The target was the bacterial large ribosomal subunit protein uL23.

Target sequence: MAQHLRTPQDVVEKFWFTERTNMLQEDEGRYAFKVDLRANKAQIKNAIESIFKVKVDNVRVMNVPGKIRRVRVRAGSTPHWKKAIVKLKPGYTIEF

Starting antibody Fv, with its heavy chain (HC) and light chain (LC) each numbered sequentially: VH: EVQLVESGGGLVKPGGSLRLSCAASGFTFSEYRMHWVRQTPEKRLEWVATISVKGKIKYFPDSVKGRFTISRDNAKNSLYLQMNSLRAEDTAVYYCARIDYDEEDDNFIGLAVWGQGTTVTVSS VL: DIVMTQTPLSLSVTPGQPASISCKSSQRPQLPWISKLLNWYLQKPGQSPQLLIYYVSNRASGVPDRFSGSGSGTDFTLKISRVEAEDVGVYYCMQLRRSSMTFGGGTKVEIK

Here is the predicted structure of the unmutated complex.
């Protein structure tokens, strides 16, 4: 599956600024991203370091379940997506 | 009603100092990142400061960095801009502004709430 | 440093006629969706700026559907399908970044 994740931009889709993530950044130096479902922690770390020219300390990932809704006559959900919480090594911030 | 009200503008000589205040009401002030934006006499809009929800992270453009500082008092629903070493080019109307978030995407929308502005004139 | 360049600097428009304003960014962002954090503001005479468009094309609450935004990458456009008297003012684009904000130079729209 690594073939379809050829560039860092294939791995990292977008950045979140929410009330919750503002507090995470301020208190813990952590940043939230939407990433490709197929990406592992190493791929996410390398992508973030490449895109933003930073050094990553650790990455936590979590699958965010889709919203449950009726699709036709059976129960279903919208597609899952993957959230990554990234902590940078001291002295680094993500600026864009 | 959501409201931002600036105060503290005035006439000041070059090299002087001035402190602006912004009183917030009608929303939970401590949950929002806050900003100062100024409008020059030429009608250019320039961002001048940002402060995080707890006040630990602050951003400034190079034009004011080292001369301006931003602070907040979440218990008093108040935002402040301390302006030191003022220059003629700092003459502007200063607005405080609240950035809003998309409820569904939980990401930035833009500066949806602005105060009426307070005028700072730096002149000999 | 990013620069947002607006054209034209001013427009004089007959009521009921269309208007179009261009906004161009000097830099392509590191992630494609960052370019989507583009706003349009209107400042009517004697008023504070007001948000018109966010995410390139989404109208803010209460904004009439005669306003539409489009664009991608570094090139963005605001269109007013039929200019009305209350649309007079200065229009600004703005690129929102995590640690900064950059406004365009403004476009004055007036009725002739």
């Amino acid at each position: 599956m690594a073939q379809h994740l050829r560039t860092p931009q294939d791995v990292v889709e977008k950045f979140w600024f929410t009330e919750r993530t503002n507090m995470l950044q301020e208190d813990e130096g952590r940043y939230a991203f939407k990433v490709d479902l197929r990406a592992n922690k190493a791929q996410i770390k390398n992508a973030i370091e490449s895109i933003f020219k930073v050094k990553v300390d650790n990455v936590r990932v979590m699958n965010v379940p889709g919203k449950i809704r009726r699709v036709r006559v059976r129960a279903g959900s919208t597609p899952h997506w993957k959230k990554a919480i990234v902590k940078l090594k001291p002295g680094y911030t993500i600026e864009f | 009603e959501v409201q931002l009200v600036e105060s503290g503008g005035g006439l000041v000589k070059p090299g002087g100092s001035l402190r602006l205040s912004c009183a917030a009401s009608g929303f939970t002030f401590s949950e929002y990142r806050m900003h100062w934006v100024r409008q020059t006499p030429e009608k250019r809009l320039e961002w001048v400061a940002t402060i995080s929800v707890k006040g630990k992270i602050k951003y400034f453009p190079d034009s004011v960095k080292g001369r301006f500082t931003i602070s907040r008092d979440n218990a008093k629903n108040s935002l402040y801009l301390q302006m030191n070493s003022l220059r003629a080019e700092d003459t502007a109307v200063y607005y405080c502004a609240r950035i809003d978030y998309d409820e569904e995407d939980d990401n930035f929308i833009g500066l949806a709430v602005w105060g009426q502005g307070t005028t700072v004139t730096v002149s000999s | 440093d990013i620069v947002m360049t607006q054209t034209p600097l001013s427009l004089s428009v007959t009521p009921g006629q269309p208007a179009s304003i261009s906004c161009k960014s000097s830099q392509r962002p590191q992630l494609p969706w960052i370019s989507k954090l583009l706003n349009w503001y209107l400042q009517k005479p004697g008023q504070s700026p007001q948000l018109l468009i966010y995410y390139v094309s989404n109208r803010a609450s209460g904004v009439p559907d005669r306003f539409s935004g489009s664009g991608s990458g570094t090139d963005f456009t605001l269109k007013i399908s039929r200019v009305e008297a209350e649309d007079v003012g200065v229009y600004y684009c703005m690129q929102l970044r995590r640690s900064s904000m950059t406004f365009g130079g403004g476009t004055k729209v007036e009725i002739k």

All structures and binding outcomes described here were computed predictions, not measurements.

## Candidate 1: LC S99H

LC S99H replaced a CDR-L3 serine that hydrogen-bonded to target Glu95. Predicted affinity was essentially unchanged, and the starting design was kept. The histidine lost that bond and only grazed target Gln25, Ile94 and Phe96, suggesting that the serine's bond contributed little.

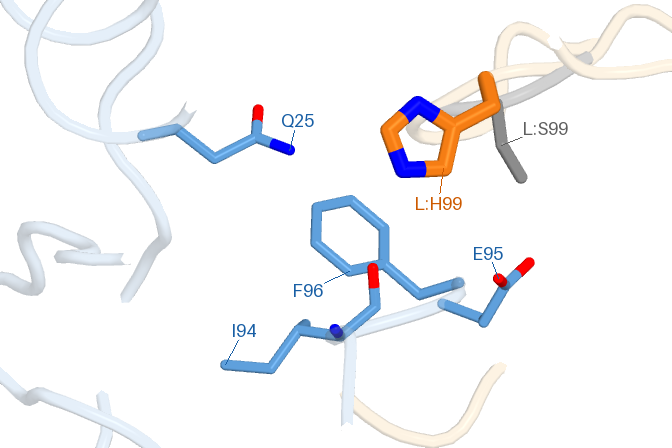
LC S99H, with the old side chain in gray, the new one in orange, and target Gln25, Ile94, Glu95 and Phe96 in blue. Throughout, dashed lines are the polar contacts of just the one model drawn; the text goes by what most predictions agree on, which may be fewer bonds.

## Candidate 2: HC F108Y, LC W33I/S99N

Before these mutations, HC Phe108 rested against target Phe17, LC Trp33 lay across target Lys14, Phe15 and Phe96, and LC Ser99 bonded to target Glu95. The candidate scored below the starting design and was dropped. Its complex could not be modelled reliably, leaving the new contacts unknown. Losing the broad tryptophan ring was one plausible cause, but no mutation was isolated.

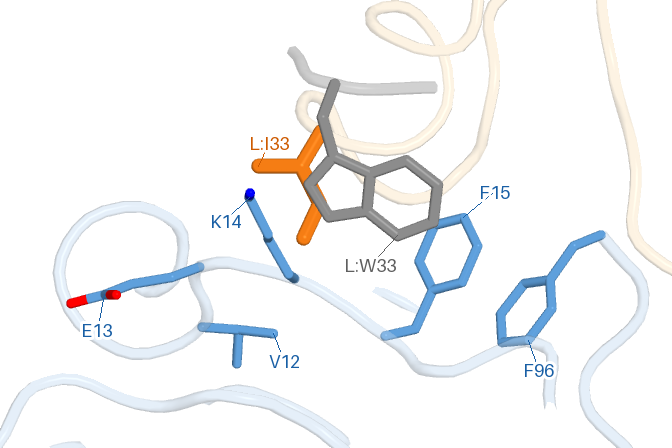
LC W33I beside target Lys14, Phe15 and Phe96.

## Candidate 3: HC K54I

HC K54I removed a CDR-H2 lysine that lay against target Glu26 and Asp27, with a backbone hydrogen bond to the former and a salt bridge to the latter. The prediction was about level, so lysine stayed. Isoleucine found no lasting contact, but HC Arg33 gained a hydrogen bond to target Asn22, and HC Phe108 a backbone bond to target Phe17. These may have offset the loss.

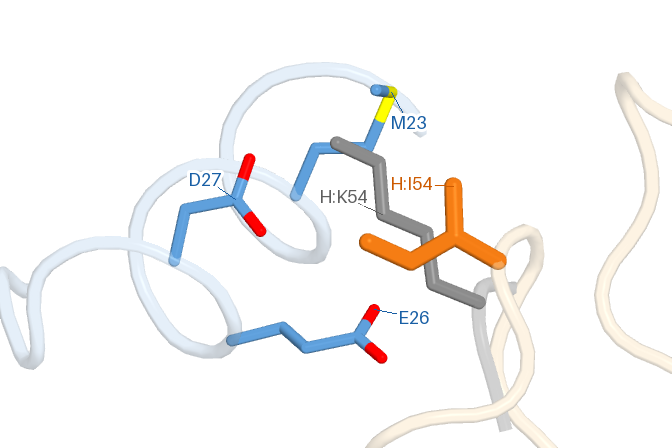
HC K54I with target Met23, Glu26 and Asp27.

## Candidate 4: HC F108Y, LC L31F/W33I

HC F108Y and LC W33I again altered the rings that met target Phe17, Phe15 and Phe96. LC L31F also enlarged a CDR-L1 leucine nestled against target Val12, Ile51 and Phe52. The result was a predicted loss, and none was retained. No dependable binding arrangement emerged. Suspicion fell on the pair shared with candidate 2, without distinguishing between them or clearing LC L31F.

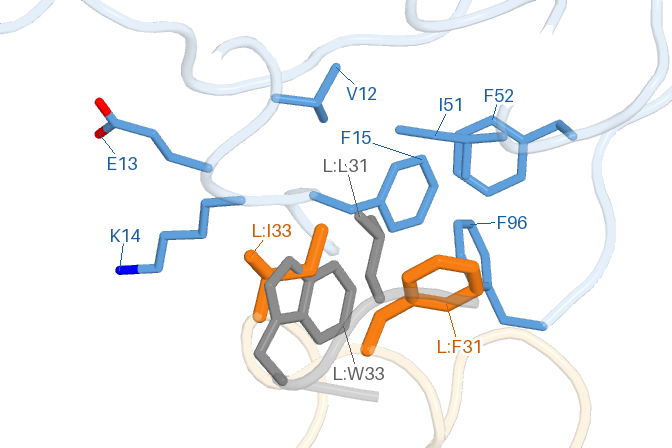
LC L31F/W33I with target Val12, Lys14, Phe15, Ile51, Phe52 and Phe96.

## Candidate 5: LC R98L

LC Arg98 in CDR-L3 lay among target Phe15, Phe17, Tyr31 and Phe96, and hydrogen-bonded to target Gln25 and the backbones of Ile94 and Phe96. Replacing it with leucine was expected to enhance affinity, making this the best design so far.

Leucine gave up the side-chain hydrogen bonds but kept the backbone bond to target Phe96, and fitted against target Phe15, Phe17, Ile94 and Phe96. Burying a charge means stripping away its water, so this oily patch probably accommodated a neutral side chain at lower cost.

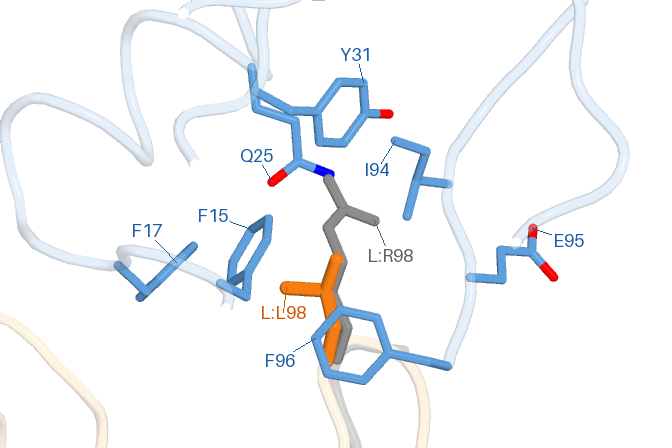
LC R98L among target Phe15, Phe17, Gln25, Tyr31, Ile94 and Phe96.

## Candidate 6: HC F108L

HC F108L exchanged the CDR-H3 ring touching target Phe17 for a smaller aliphatic group. It scored about even with the best design so far and was not adopted. Leucine still reached target Phe17, which suggested that this contact did not require an aromatic partner.

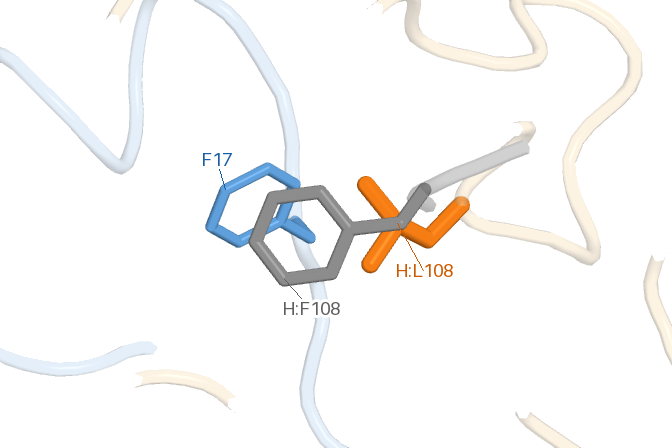
HC F108L next to target Phe17.

## Candidate 7: LC Q30I

LC Gln30 in CDR-L1 touched target Ile51 and hydrogen-bonded through its backbone to target Gln9. Mutation to isoleucine made no appreciable difference to predicted affinity, and glutamine remained. Both contacts survived, probably because neither needed the side-chain amide.

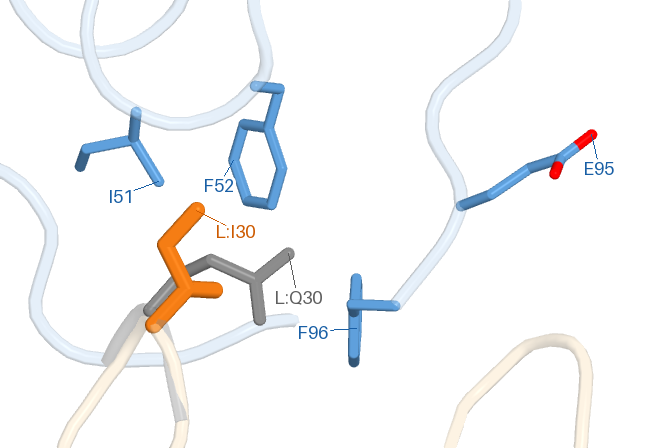
LC Q30I with target Ile51, Phe52, Glu95 and Phe96.

## Candidate 8: HC D106G/F108L, LC Q30I

The preceding two mutations, at residues facing target Phe17 and Ile51, were joined by HC D106G. In CDR-H3, HC Asp106 had contacted target Trp16 and Thr18, hydrogen-bonding to Trp16 and, backbone to backbone, to Phe17. A predicted gain followed, and all three were carried forward.

HC Gly106 kept the bond to target Phe17 and made a backbone bond to target Lys14, while nearby HC Glu103 picked up target Thr18 and the backbone of Glu19. HC Leu108 stayed on target Phe17, and LC Ile30 held target Gln9 but left Ile51. Since the other mutations had been neutral alone, glycine may have helped by letting the loop settle differently. It was never tested alone, however, and the combination may have been necessary.

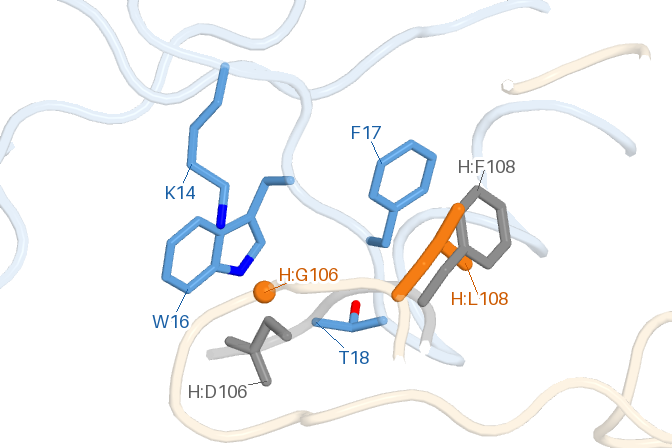
HC D106G/F108L with target Lys14, Trp16, Phe17 and Thr18.

## Candidate 9: HC I99L/N107D, LC P29S

Of the residues mutated here, HC Asn107 hydrogen-bonded to target Lys14, whereas HC Ile99 and LC Pro29 had no consistent contact. The candidate scored above the best design so far and replaced it.

HC Asp107 formed a salt bridge with target Lys14, and HC Leu99 now reached target Phe17. LC Ser29 remained unengaged. Charge pairing and better coverage of the aromatic ring were both plausible contributors, though their shares could not be separated.

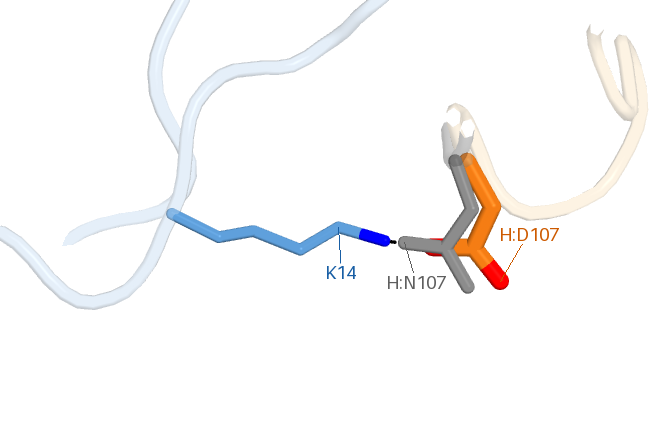
HC N107D beside target Lys14.

## Candidate 10: HC D102R, LC L37R/L98K

These mutations all introduced positive charge. HC Asp102 had only brushed target Phe17, and LC Leu37 target Phe96, while LC Leu98 sat against target Phe15, Phe17 and Phe96. Together they were expected to reduce affinity, and were discarded.

LC Lys98 kept its backbone bond but lost the hydrophobic contacts. LC Arg37 reached target Phe17 and the backbone of Phe96, and HC Arg102 stayed marginal. Meanwhile, HC Glu104 and Asp105 lost their salt bridges to target Lys67. Those losses, along with charge near the oily patch, may have outweighed the new contacts.

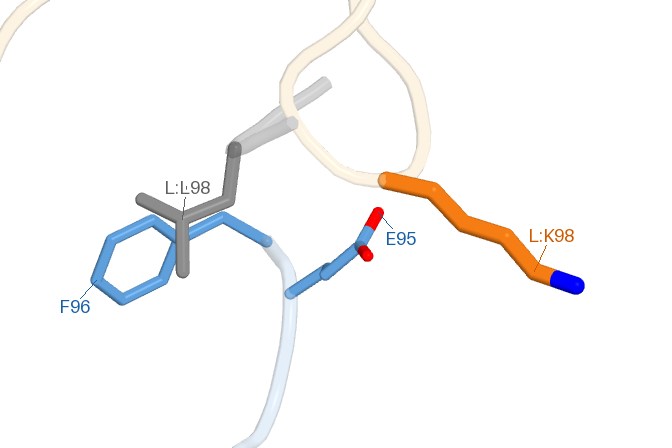
LC L98K near target Glu95 and Phe96, with the old binder laid onto the new pose.

## Candidate 11: HC E31D/K54Y, LC L98V

HC Glu31 in CDR-H1 touched the like-charged target Glu19. HC Lys54 lay along target Met23 and Glu26 and paired with Asp27, and LC Leu98 occupied the target's phenylalanine cluster. Mutating the three brought a predicted loss, so the best design so far stood.

HC Asp31 remained close to target Glu19, HC Tyr54 preserved the packing without the salt bridge, and LC Val98 no longer reached target Phe15. Because losing that salt bridge had been tolerated in candidate 3, an underfilled cluster was a reasonable, though unproven, explanation.

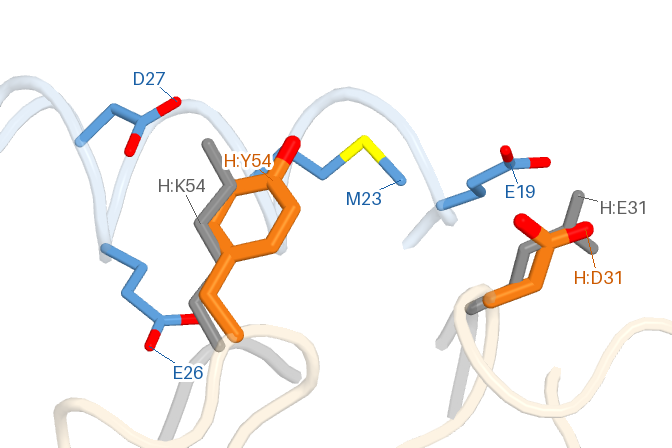
HC E31D/K54Y with target Glu19, Met23, Glu26 and Asp27.

## Candidate 12: HC G106N/D107N, LC M101A

HC Gly106 had a backbone bond to target Phe17, HC Asp107 paired with target Lys14, and LC Met101 made no persistent target contact. With all three mutated, the candidate scored below the best design so far and was set aside.

HC Asn106 added contact with target Trp16 and Thr18, but HC Glu103 let go of target Thr18 and the backbone of Glu19. HC Asn107 reduced the salt bridge to a hydrogen bond. Either shift could have hurt, as could a structural effect of LC M101A.

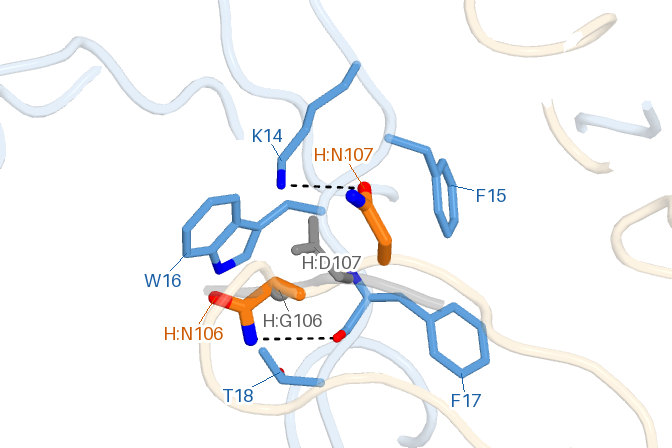
HC G106N/D107N along target Lys14 to Thr18.

## Candidate 13: HC K58T

HC K58T changed a CDR-H2 lysine with no stable hold on the target. Predicted affinity hardly moved, and the mutation was not kept. Threonine was equally uninvolved, consistent with a position outside the binding surface.

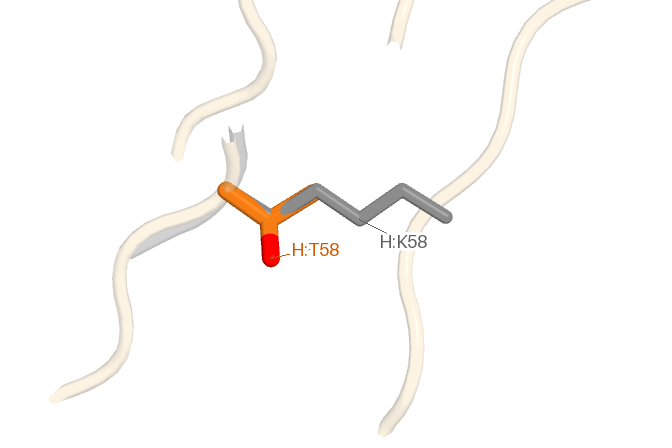
HC K58T, with no target residue near enough to draw.

## Candidate 14: HC V53L/G106D, LC L98F

Three residues grew larger: HC Val53, which touched target Asn22 and Met23; HC Gly106, bonded to the backbone of target Phe17; and LC Leu98, in the target's phenylalanine cluster. The combination was expected to reduce affinity and was not carried forward.

HC Leu53 kept valine's contacts, LC Phe98 additionally reached target Gln25 and Tyr31, and HC Asp106 touched target Trp16 and Thr18 and formed a salt bridge with Lys67. These contacts did not explain the result. As in candidate 12, though, HC Glu103 lost target Thr18 and the backbone of Glu19, hinting that a side chain at HC position 106 competed with it.

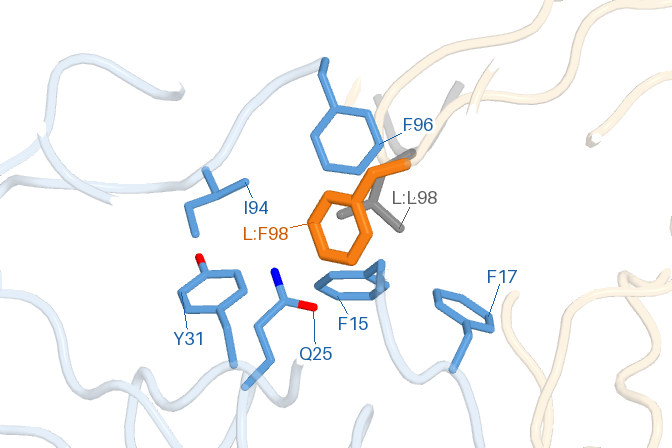
LC L98F among target Phe15, Phe17, Gln25, Tyr31, Ile94 and Phe96.

## Candidate 15: HC Y101F

HC Y101F removed the hydroxyl from a CDR-H3 tyrosine lying over target Phe17, Thr18 and Glu19. Neither a gain nor a loss was predicted, and tyrosine was retained. Phenylalanine covered the same residues, so the ring probably mattered more than its hydroxyl.

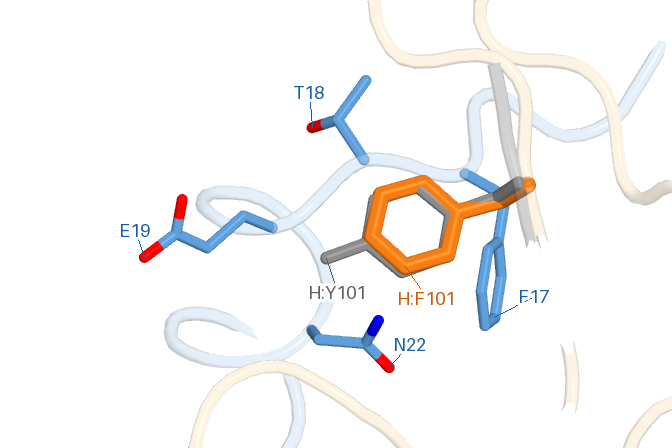
HC Y101F with target Phe17, Thr18, Glu19 and Asn22.

## The final design

Candidate 9 was the overall best, carrying HC I99L/D106G/N107D/F108L and LC P29S/Q30I/R98L. It represented a large predicted gain over the start, with moderate confidence in the modelled interface.

Final sequence: VH: EVQLVESGGGLVKPGGSLRLSCAASGFTFSEYRMHWVRQTPEKRLEWVATISVKGKIKYFPDSVKGRFTISRDNAKNSLYLQMNSLRAEDTAVYYCARLDYDEEDGDLIGLAVWGQGTTVTVSS VL: DIVMTQTPLSLSVTPGQPASISCKSSQRSILPWISKLLNWYLQKPGQSPQLLIYYVSNRASGVPDRFSGSGSGTDFTLKISRVEAEDVGVYYCMQLRLSSMTFGGGTKVEIK

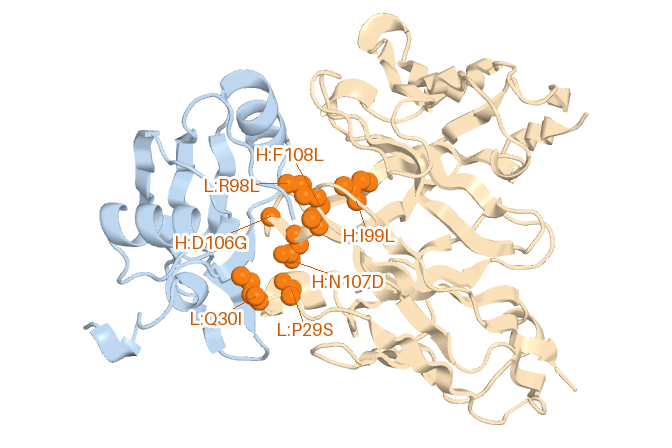
The final complex, with the target in pale blue, the binder in pale orange, and side chains that differ from the start as orange spheres.

## What the predictions favored

The predictions favored hydrophobic coverage of target Phe15, Phe17 and Phe96. The clearest evidence was for leucine at LC position 98, where it outscored arginine; lysine, valine and phenylalanine appeared only in combinations that scored lower. LC Trp33 and Ile34 and HC Leu99 added to that coverage. HC position 108 accepted leucine or phenylalanine, and HC position 101 tyrosine or phenylalanine.

Around this core, the favored CDR-H3 had HC Gly106 bonded to the backbone of target Phe17, and acidic side chains facing basic ones: HC Asp107 to target Lys14, and HC Glu104 and Asp105 to target Lys67. CDR-H2 held target Glu26 largely through its backbone, and the salt bridge from HC Lys54 appeared dispensable.

Although the evidence came from combined mutations, the predictions argued against adding positive charge around the phenylalanine cluster, restoring a side chain at HC position 106, and pairing LC W33I with HC F108Y.